The target is a bacterial EVE domain-containing protein.

Target sequence: MTNYWLFQGNPKYYRILDAIRDLDTIPWRVTRYSKDIAVGDGVLVWMAGEKAGIYAIAEVAEPVQALTELADKDYWLDPSKAGSKLHVKIRCLRRLLGQPLRRSELLYDRVLSNLPVIRAPGINYKITLEEWQRVHQLKG

Starting nanobody (both chains are numbered sequentially): DVQLQASGGGSVQAGGSLRLSCVASQNISNFYTLGWYRQVPGSQRERVALIYGGSLNYAGSVEGRFTISRDNAKNSIYLQMNNLKPEDSAVYYCRAMGPEAYWGQGTQVTVSS

Predicted starting complex, target first:
Amino acid sequence: MTNYWLFQGNPKYYRILDAIRDLDTIPWRVTRYSKDIAVGDGVLVWMAGEKAGIYAIAEVAEPVQALTELADKDYWLDPSKAGSKLHVKIRCLRRLLGQPLRRSELLYDRVLSNLPVIRAPGINYKITLEEWQRVHQLKG
Amino acid sequence: DVQLQASGGGSVQAGGSLRLSCVASQNISNFYTLGWYRQVPGSQRERVALIYGGSLNYAGSVEGRFTISRDNAKNSIYLQMNNLKPEDSAVYYCRAMGPEAYWGQGTQVTVSS
Repeated sequence: MTNYWLFQGNPKYYRILDAIRDLDTIPWRVTRYSKDIAVGDGVLVWMAGEKAGIYAIAEVAEPVQALTELADKDYWLDPSKAGSKLHVKIRCLRRLLGQPLRRSELLYDRVLSNLPVIRAPGINYKITLEEWQRVHQLKG
Repeated sequence: DVQLQASGGGSVQAGGSLRLSCVASQNISNFYTLGWYRQVPGSQRERVALIYGGSLNYAGSVEGRFTISRDNAKNSIYLQMNNLKPEDSAVYYCRAMGPEAYWGQGTQVTVSS
């Protein structure tokens, strides 16, 4: 069974768009669901802030693990936020940097207006198959 | 339901070759990711090779030795494995991901030194 996730990054602390552009895999902090996140699960990559929205479609590339060294250290504006806590590596399958699904647009979508990231703060969210499918319908 | 049926595994001596096949029960052009993962006992699955859009992506440990391909007319994906090493021994799983995601049942590859 495949689960679907949404991972939120904050551009004040992490150069998320550059990481999406440059890296094959991105280590992402795991604060919830560490026992449920599995290799091959789908991941929507959300950037917070003024230009909030979905900027990549990804998959879980490697298991959840504690990492002592992060390959993306240079992308952190605040190294104290990188930490040595649990992470999961994700691989971007489709980069949406030029045409993201913006929050302002998603608020009017019957399915995606219900994404949990719109209503609550956090880093890792579980999303529904319907929400996952809707993103793919919108991006063709 | 989509089913992915993997085959072509077996035993081979180091330096040998095998070709894995995976046949899907629906049109593989409906998926945006097609590929192969492998798993050894005690570990989670790891990527071997993926096709996403027009791009090919290989694990570093297999690049230059393995080739992934697809045949849309036969609803099949393939993994040609050359110059096999004992560390390539694993169960190989095909993967298809589109609006929904599917795993094959796996095929064992055993490489003896």

All structures and outcomes here are computed predictions, untested by experiment.

## Candidate 1: Arg95→Tyr

Arg95, in the binder's CDR3, hydrogen-bonds to target Thr2 and the backbone of target Gly40. Of the two, the reference (the best design so far) and the Tyr95 variant, the reference is predicted to bind far better. The variant has no reliable pose, perhaps because a rigid, neutral ring cannot reproduce arginine's flexible reach and hydrogen bonding.

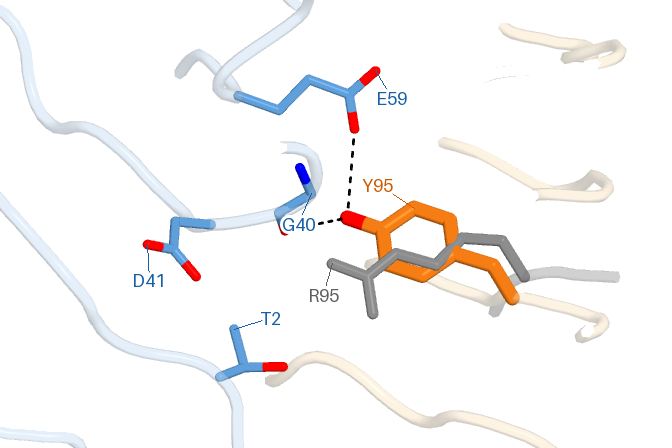
Arg95→Tyr near target Thr2, Gly40 and Glu59, with the old side chain gray, the new one orange and target residues blue. Dashes in these pictures mark polar contacts in a single prediction; the text goes by what most predictions agree on, which may be fewer bonds.

## Candidate 2: Tyr52→Leu + Pro99→Lys

Tyr52 in CDR2 rests against target Leu93 and Arg94, while Pro99 in CDR3 grazes target Leu129, Trp132 and Gln133. With both mutations, the binder is predicted to hold the target far less firmly. It cannot be placed with confidence, and either the lost ring or the added charge could be responsible.

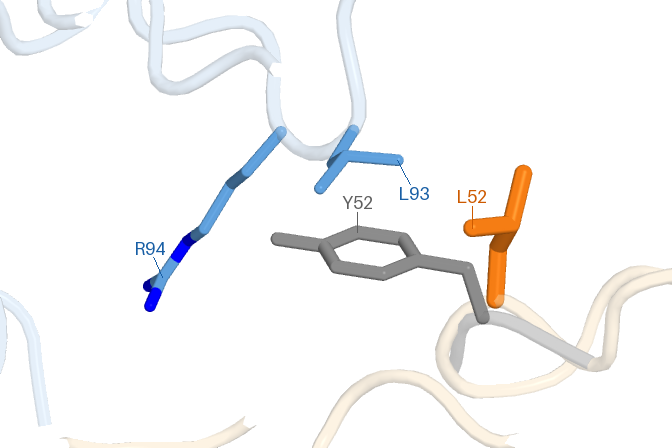
Tyr52→Leu, laid onto the earlier pose, beside target Leu93 and Arg94.

## Candidate 3: Leu50→Asn

Leu50 in CDR2 makes only slight contact with target Glu59 and Arg91. Predicted affinity after Leu50→Asn stands far below that of the reference, and no dependable pose emerges. The old contacts hardly explain this; leucine may support neighboring binder side chains.

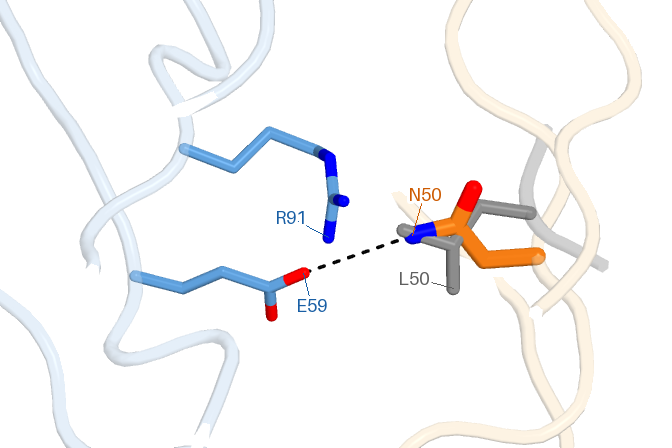
Leu50→Asn near target Glu59 and Arg91.

## Candidate 4: Gly98→Tyr

Gly98 in CDR3 just brushes target Trp132. The mutation is expected to have essentially no effect on affinity, so the reference stays. Tyr98 finds no lasting partner, which probably explains why the ring adds nothing. Elsewhere, gains and losses may offset each other: binder Arg95, for example, gives up target Thr2 but forms a salt bridge with target Glu59.

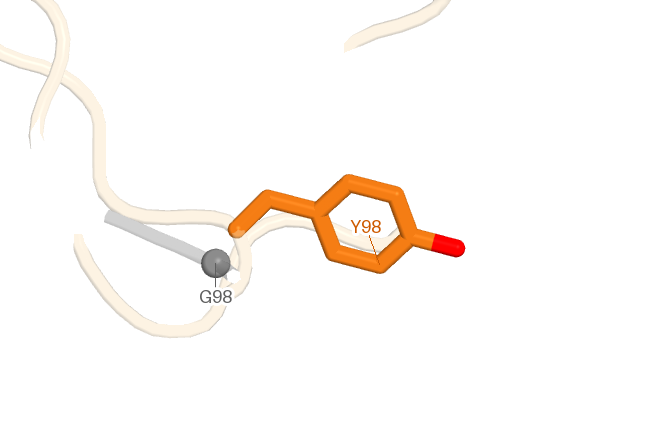
Gly98→Tyr, with no target residue close enough to be drawn.

## Candidate 5: Ala101→Gln

Ala101 in CDR3 lies against target Thr2. The Gln101 variant is predicted to be a weaker binder than the reference. Its pose is uncertain, possibly because a space suited to a methyl group cannot accommodate a longer, polar side chain.

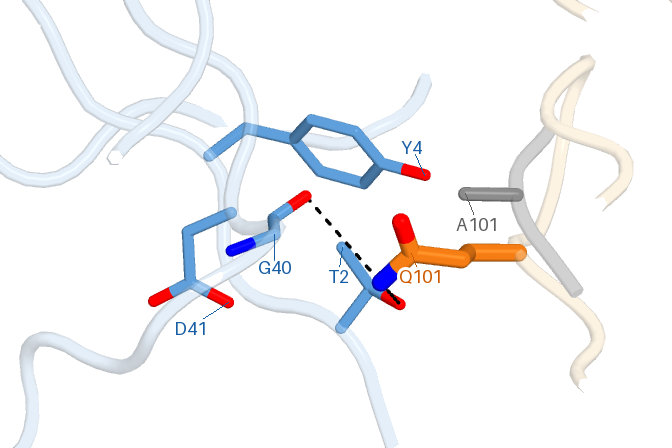
Ala101→Gln near target Thr2, Tyr4, Gly40 and Asp41.

## Candidate 6: Pro99→Phe + Glu100→Gln

Binder Pro99 skims the target helix bearing Leu129, Trp132 and Gln133, and binder Glu100 hydrogen-bonds to that Gln133. The modeled complex suggests that this pair of mutations greatly tightens binding, and the variant becomes the reference.

Phe99 lies across target Gln133, His136 and Gln137. Unlike proline, it has a backbone NH, and its backbone now hydrogen-bonds to target Trp132. Gln100 keeps the bond to target Gln133 and adds packing against Leu129. Elsewhere, binder Tyr52 bonds to target Asp24, and binder Arg95 pairs with target Glu59. Fuller coverage of the helix is a plausible cause, though this candidate cannot divide the credit between the mutations.

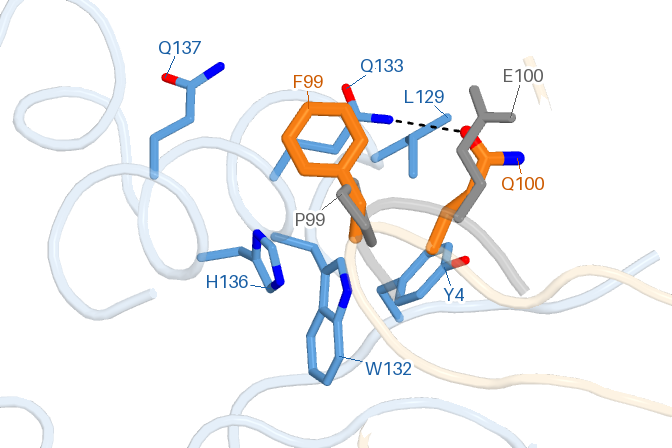
Pro99→Phe + Glu100→Gln against target Leu129, Trp132, Gln133, His136 and Gln137.

## Candidate 7: Phe99→Ile

The binder's Phe99 covers target Gln133, His136 and Gln137. Between the reference and the Ile99 variant, the predicted better binder is the reference, by a wide margin. Isoleucine retains the backbone bond to target Trp132 but packs against His136 alone. Hydrophobicity seems insufficient without the ring's breadth.

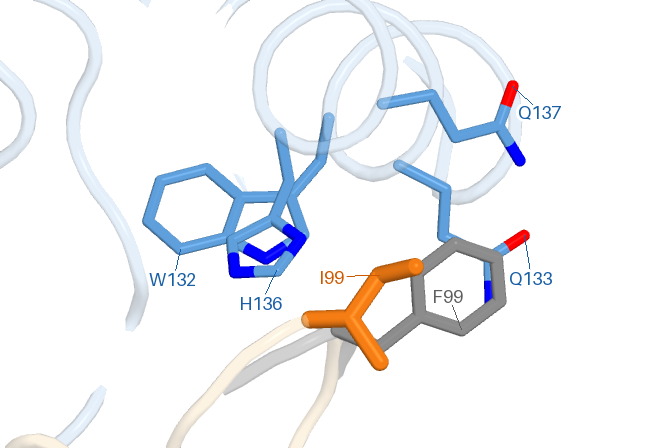
Phe99→Ile beside target Trp132, Gln133, His136 and Gln137.

## Candidate 8: Phe99→Pro

This mutation restores the binder's original proline where Phe99 meets the target helix, leaving Gln100 in place. With Phe99→Pro, the modeled binder holds the target much less firmly. Proline only grazes the helix, the backbone bond to target Trp132 disappears, and Gln100 loses its bond to target Gln133. Glu100→Gln alone therefore seems unable to account for the earlier gain.

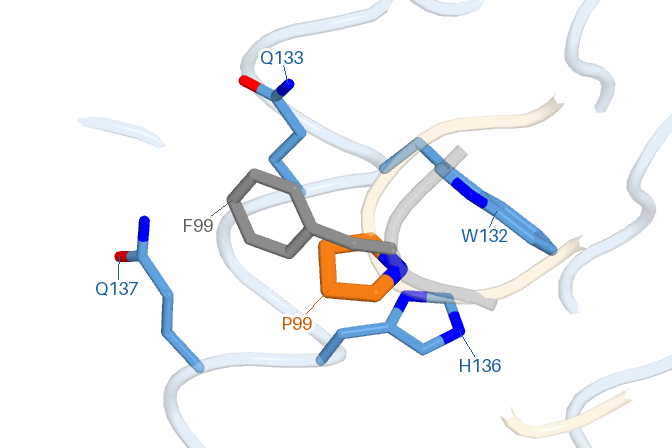
Phe99→Pro beside target Trp132, Gln133, His136 and Gln137.

## Candidate 9: Tyr32→Phe

Tyr32 in CDR1 nestles against target Ile57, Leu93 and His136. Computed affinity after removal of its hydroxyl stands far below that of the reference. Phe32 keeps these contacts and adds target Arg94, so packing does not explain the loss. Tyr32 hydrogen-bonds to target His136 in the starting design, hinting at a role for the hydroxyl, although that bond is not seen in the current reference.

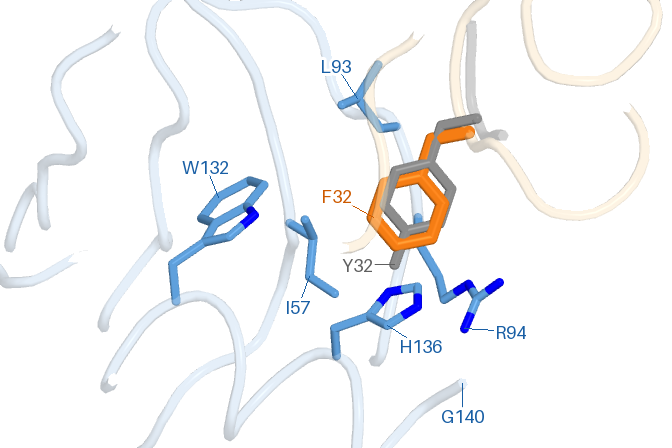
Tyr32→Phe among target Ile57, Leu93, Arg94 and His136.

## Candidate 10: Phe99→Glu

Here a carboxylate replaces the binder ring that spans target Gln133, His136 and Gln137. The predicted effect on affinity is strongly detrimental. No trustworthy pose remains. Glutamate lacks a broad, flat face and is costly to shield from water, which may make it a poor fit for this helix.

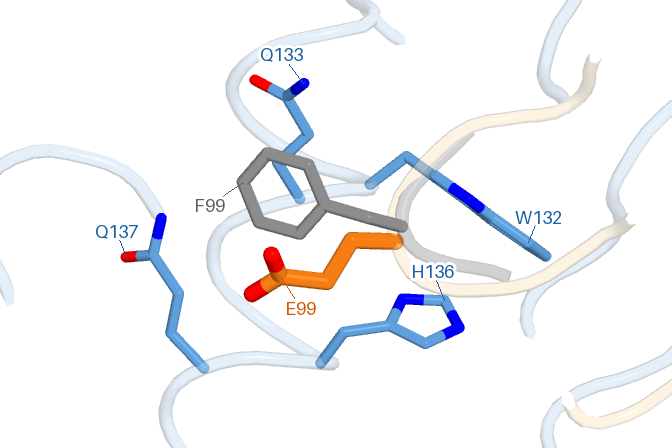
Phe99→Glu near target Trp132, Gln133, His136 and Gln137.

## Candidate 11: Asn57→Asp

Asn57 in CDR2 lightly touches target Arg91. The Asp57 variant is predicted to be a stronger binder than the reference, and takes its place. Aspartate is nearly the same shape as asparagine, but its negative charge makes a salt bridge with target Arg91, the likely source of the gain. Binder Tyr52 also settles against target Asp24.

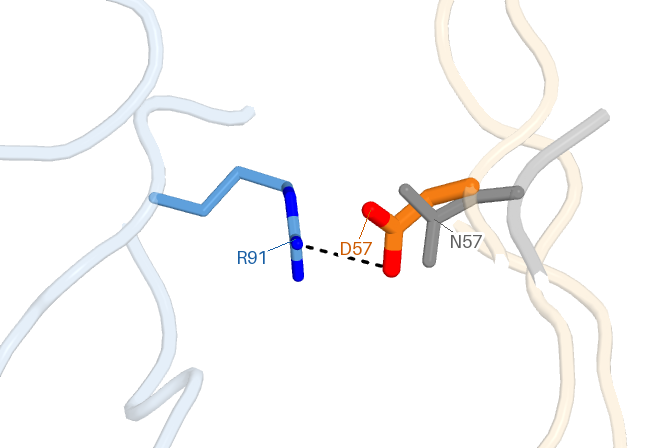
Asn57→Asp next to target Arg91.

## Candidate 12: Phe99→Leu

In the new reference, binder Phe99 still rests on target Gln133, His136 and Gln137. The modeled complex suggests that leucine here loosens binding. Like isoleucine, it keeps the backbone bond to target Trp132 and the packing against His136, but misses both glutamines. A new salt bridge from binder Arg47 to target Glu62 apparently does not compensate.

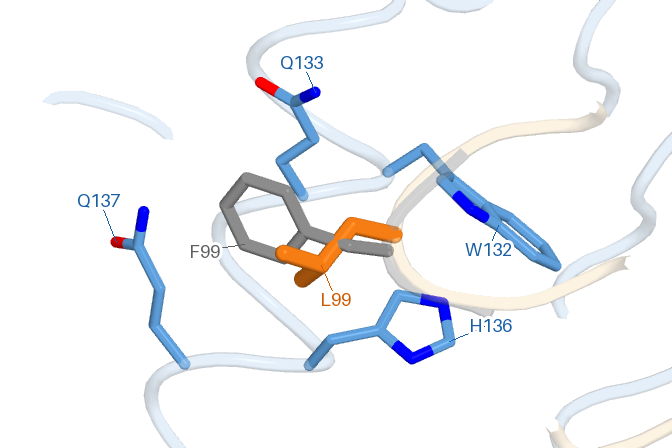
Phe99→Leu beside target Trp132, Gln133, His136 and Gln137.

## Candidate 13: Met97→Tyr

Met97 in CDR3 leans on target Trp132. Of the reference and the Tyr97 variant, the reference is expected to be much the better binder. The variant's placement is unreliable, possibly because the ring is too bulky and rigid for the space methionine occupies.

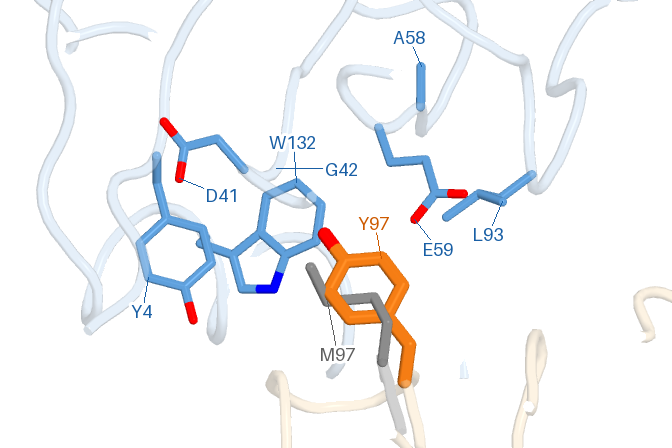
Met97→Tyr near target Tyr4, Glu59, Leu93 and Trp132.

## Candidate 14: Arg95→Trp

Binder Arg95 now lies against target Gly40, bonds to its backbone and forms a salt bridge with target Glu59. With Arg95→Trp, the binder is predicted to grip the target far less firmly. Tryptophan touches both residues but makes neither polar interaction. As with tyrosine, aromatic bulk appears to be no substitute for charge and hydrogen bonding.

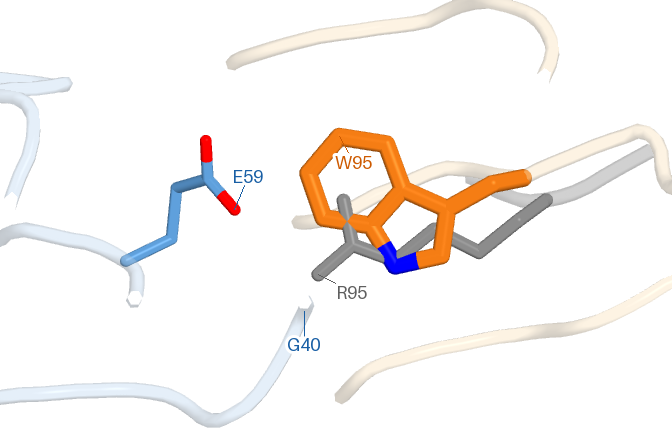
Arg95→Trp against target Gly40 and Glu59.

## Candidate 15: Asp57→Tyr

The binder's Asp57 pairs with the positive charge of target Arg91. Expected affinity after Asp57→Tyr stands far below that of the reference. Tyrosine scarcely reaches the arginine, and binder Phe99 and Gln100 also lose some contact with the target helix. Together with the asparagine comparison, this points to the value of a negative charge here.

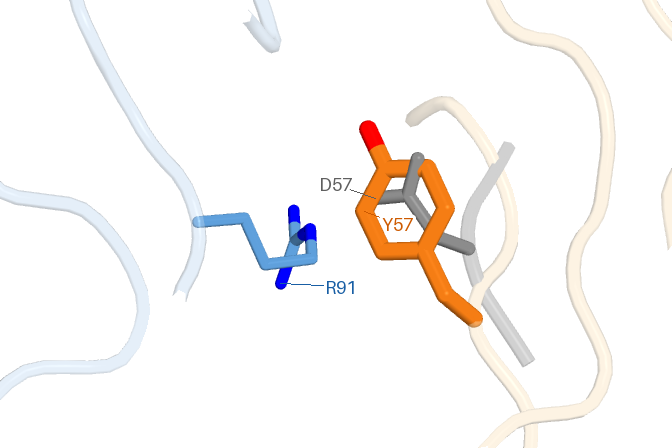
Asp57→Tyr next to target Arg91.

## Candidate 16: Met97→Leu

Binder Met97 has target Trp132 as its packing partner. The computed effect of leucine on affinity is beneficial, and this variant becomes the reference. Leu97 keeps that contact and adds target Glu59. Binder Tyr32 gains target Trp132 and Gly140, and binder Tyr52 regains target Leu93, although Phe99 loses its backbone bond. Compact leucine may let the surfaces settle together in a way that tyrosine does not.

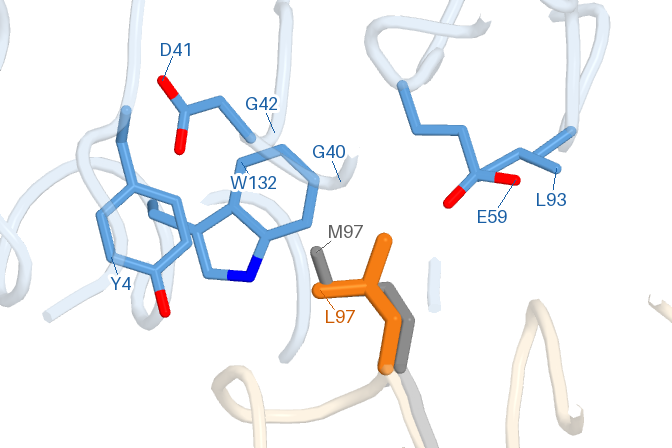
Met97→Leu among target Tyr4, Glu59, Leu93 and Trp132.

## Candidate 17: Tyr32→Gln + Arg95→His

Binder Tyr32 contacts target Ile57, Leu93, Arg94, Trp132 and Gly140 and hydrogen-bonds to His136. Binder Arg95 engages target Gly40 and Glu59. The double variant is predicted to be a weaker binder than the reference. Gln32 preserves the hydrogen bond but otherwise packs only against target Leu93 and Arg94. His95 loses the bond to the target's Gly40 backbone and meets Glu59 with a hydrogen bond instead of a salt bridge. Either mutation could contribute.

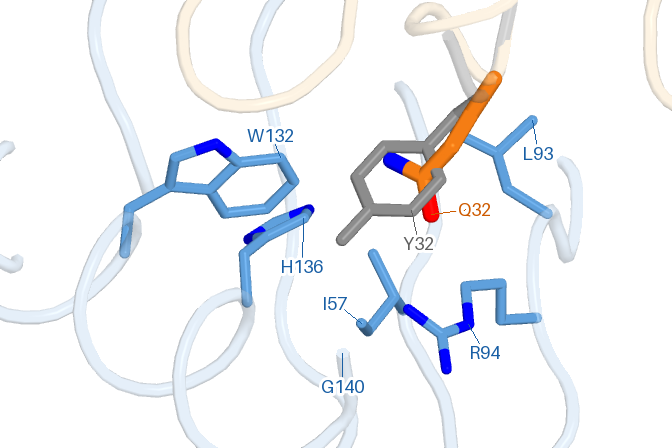
Tyr32→Gln near target Ile57, Leu93, Arg94, Trp132 and His136.

## What the target favors

The best design is candidate 16, which carries Asn57→Asp + Met97→Leu + Pro99→Phe + Glu100→Gln. It has a confidently modeled interface and is predicted to bind far better than the starting nanobody.

Final sequence: DVQLQASGGGSVQAGGSLRLSCVASQNISNFYTLGWYRQVPGSQRERVALIYGGSLDYAGSVEGRFTISRDNAKNSIYLQMNNLKPEDSAVYYCRALGFQAYWGQGTQVTVSS

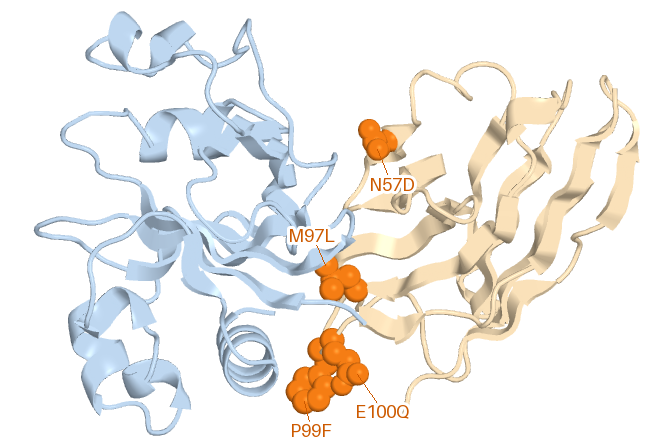
The final complex, with the target pale blue, the binder pale orange and side chains that differ from the start as orange spheres.

Against the target helix, the predictions favor a broad aromatic ring at binder position 99, covering target Gln133, His136 and Gln137. Gln100 accompanies it, though its own contribution is unresolved. They also favor a compact aliphatic residue at binder position 97, against target Trp132, and tyrosine at 32, with both ring and hydroxyl, between target Leu93 and His136.

On the target's strands, the predictions favor complementary charges: binder Arg95 for target Glu59, and binder Asp57 for target Arg91. Binder Leu50, Tyr52 and Ala101 are best retained, although Tyr52 is tested only in combination.

The substitutions they disfavor in the binder are aromatic residues at 57, 95 or 97, aliphatic residues, proline or glutamate at 99, and polar amides at 50 or 101. Extra bulk at 98 brings no predicted benefit.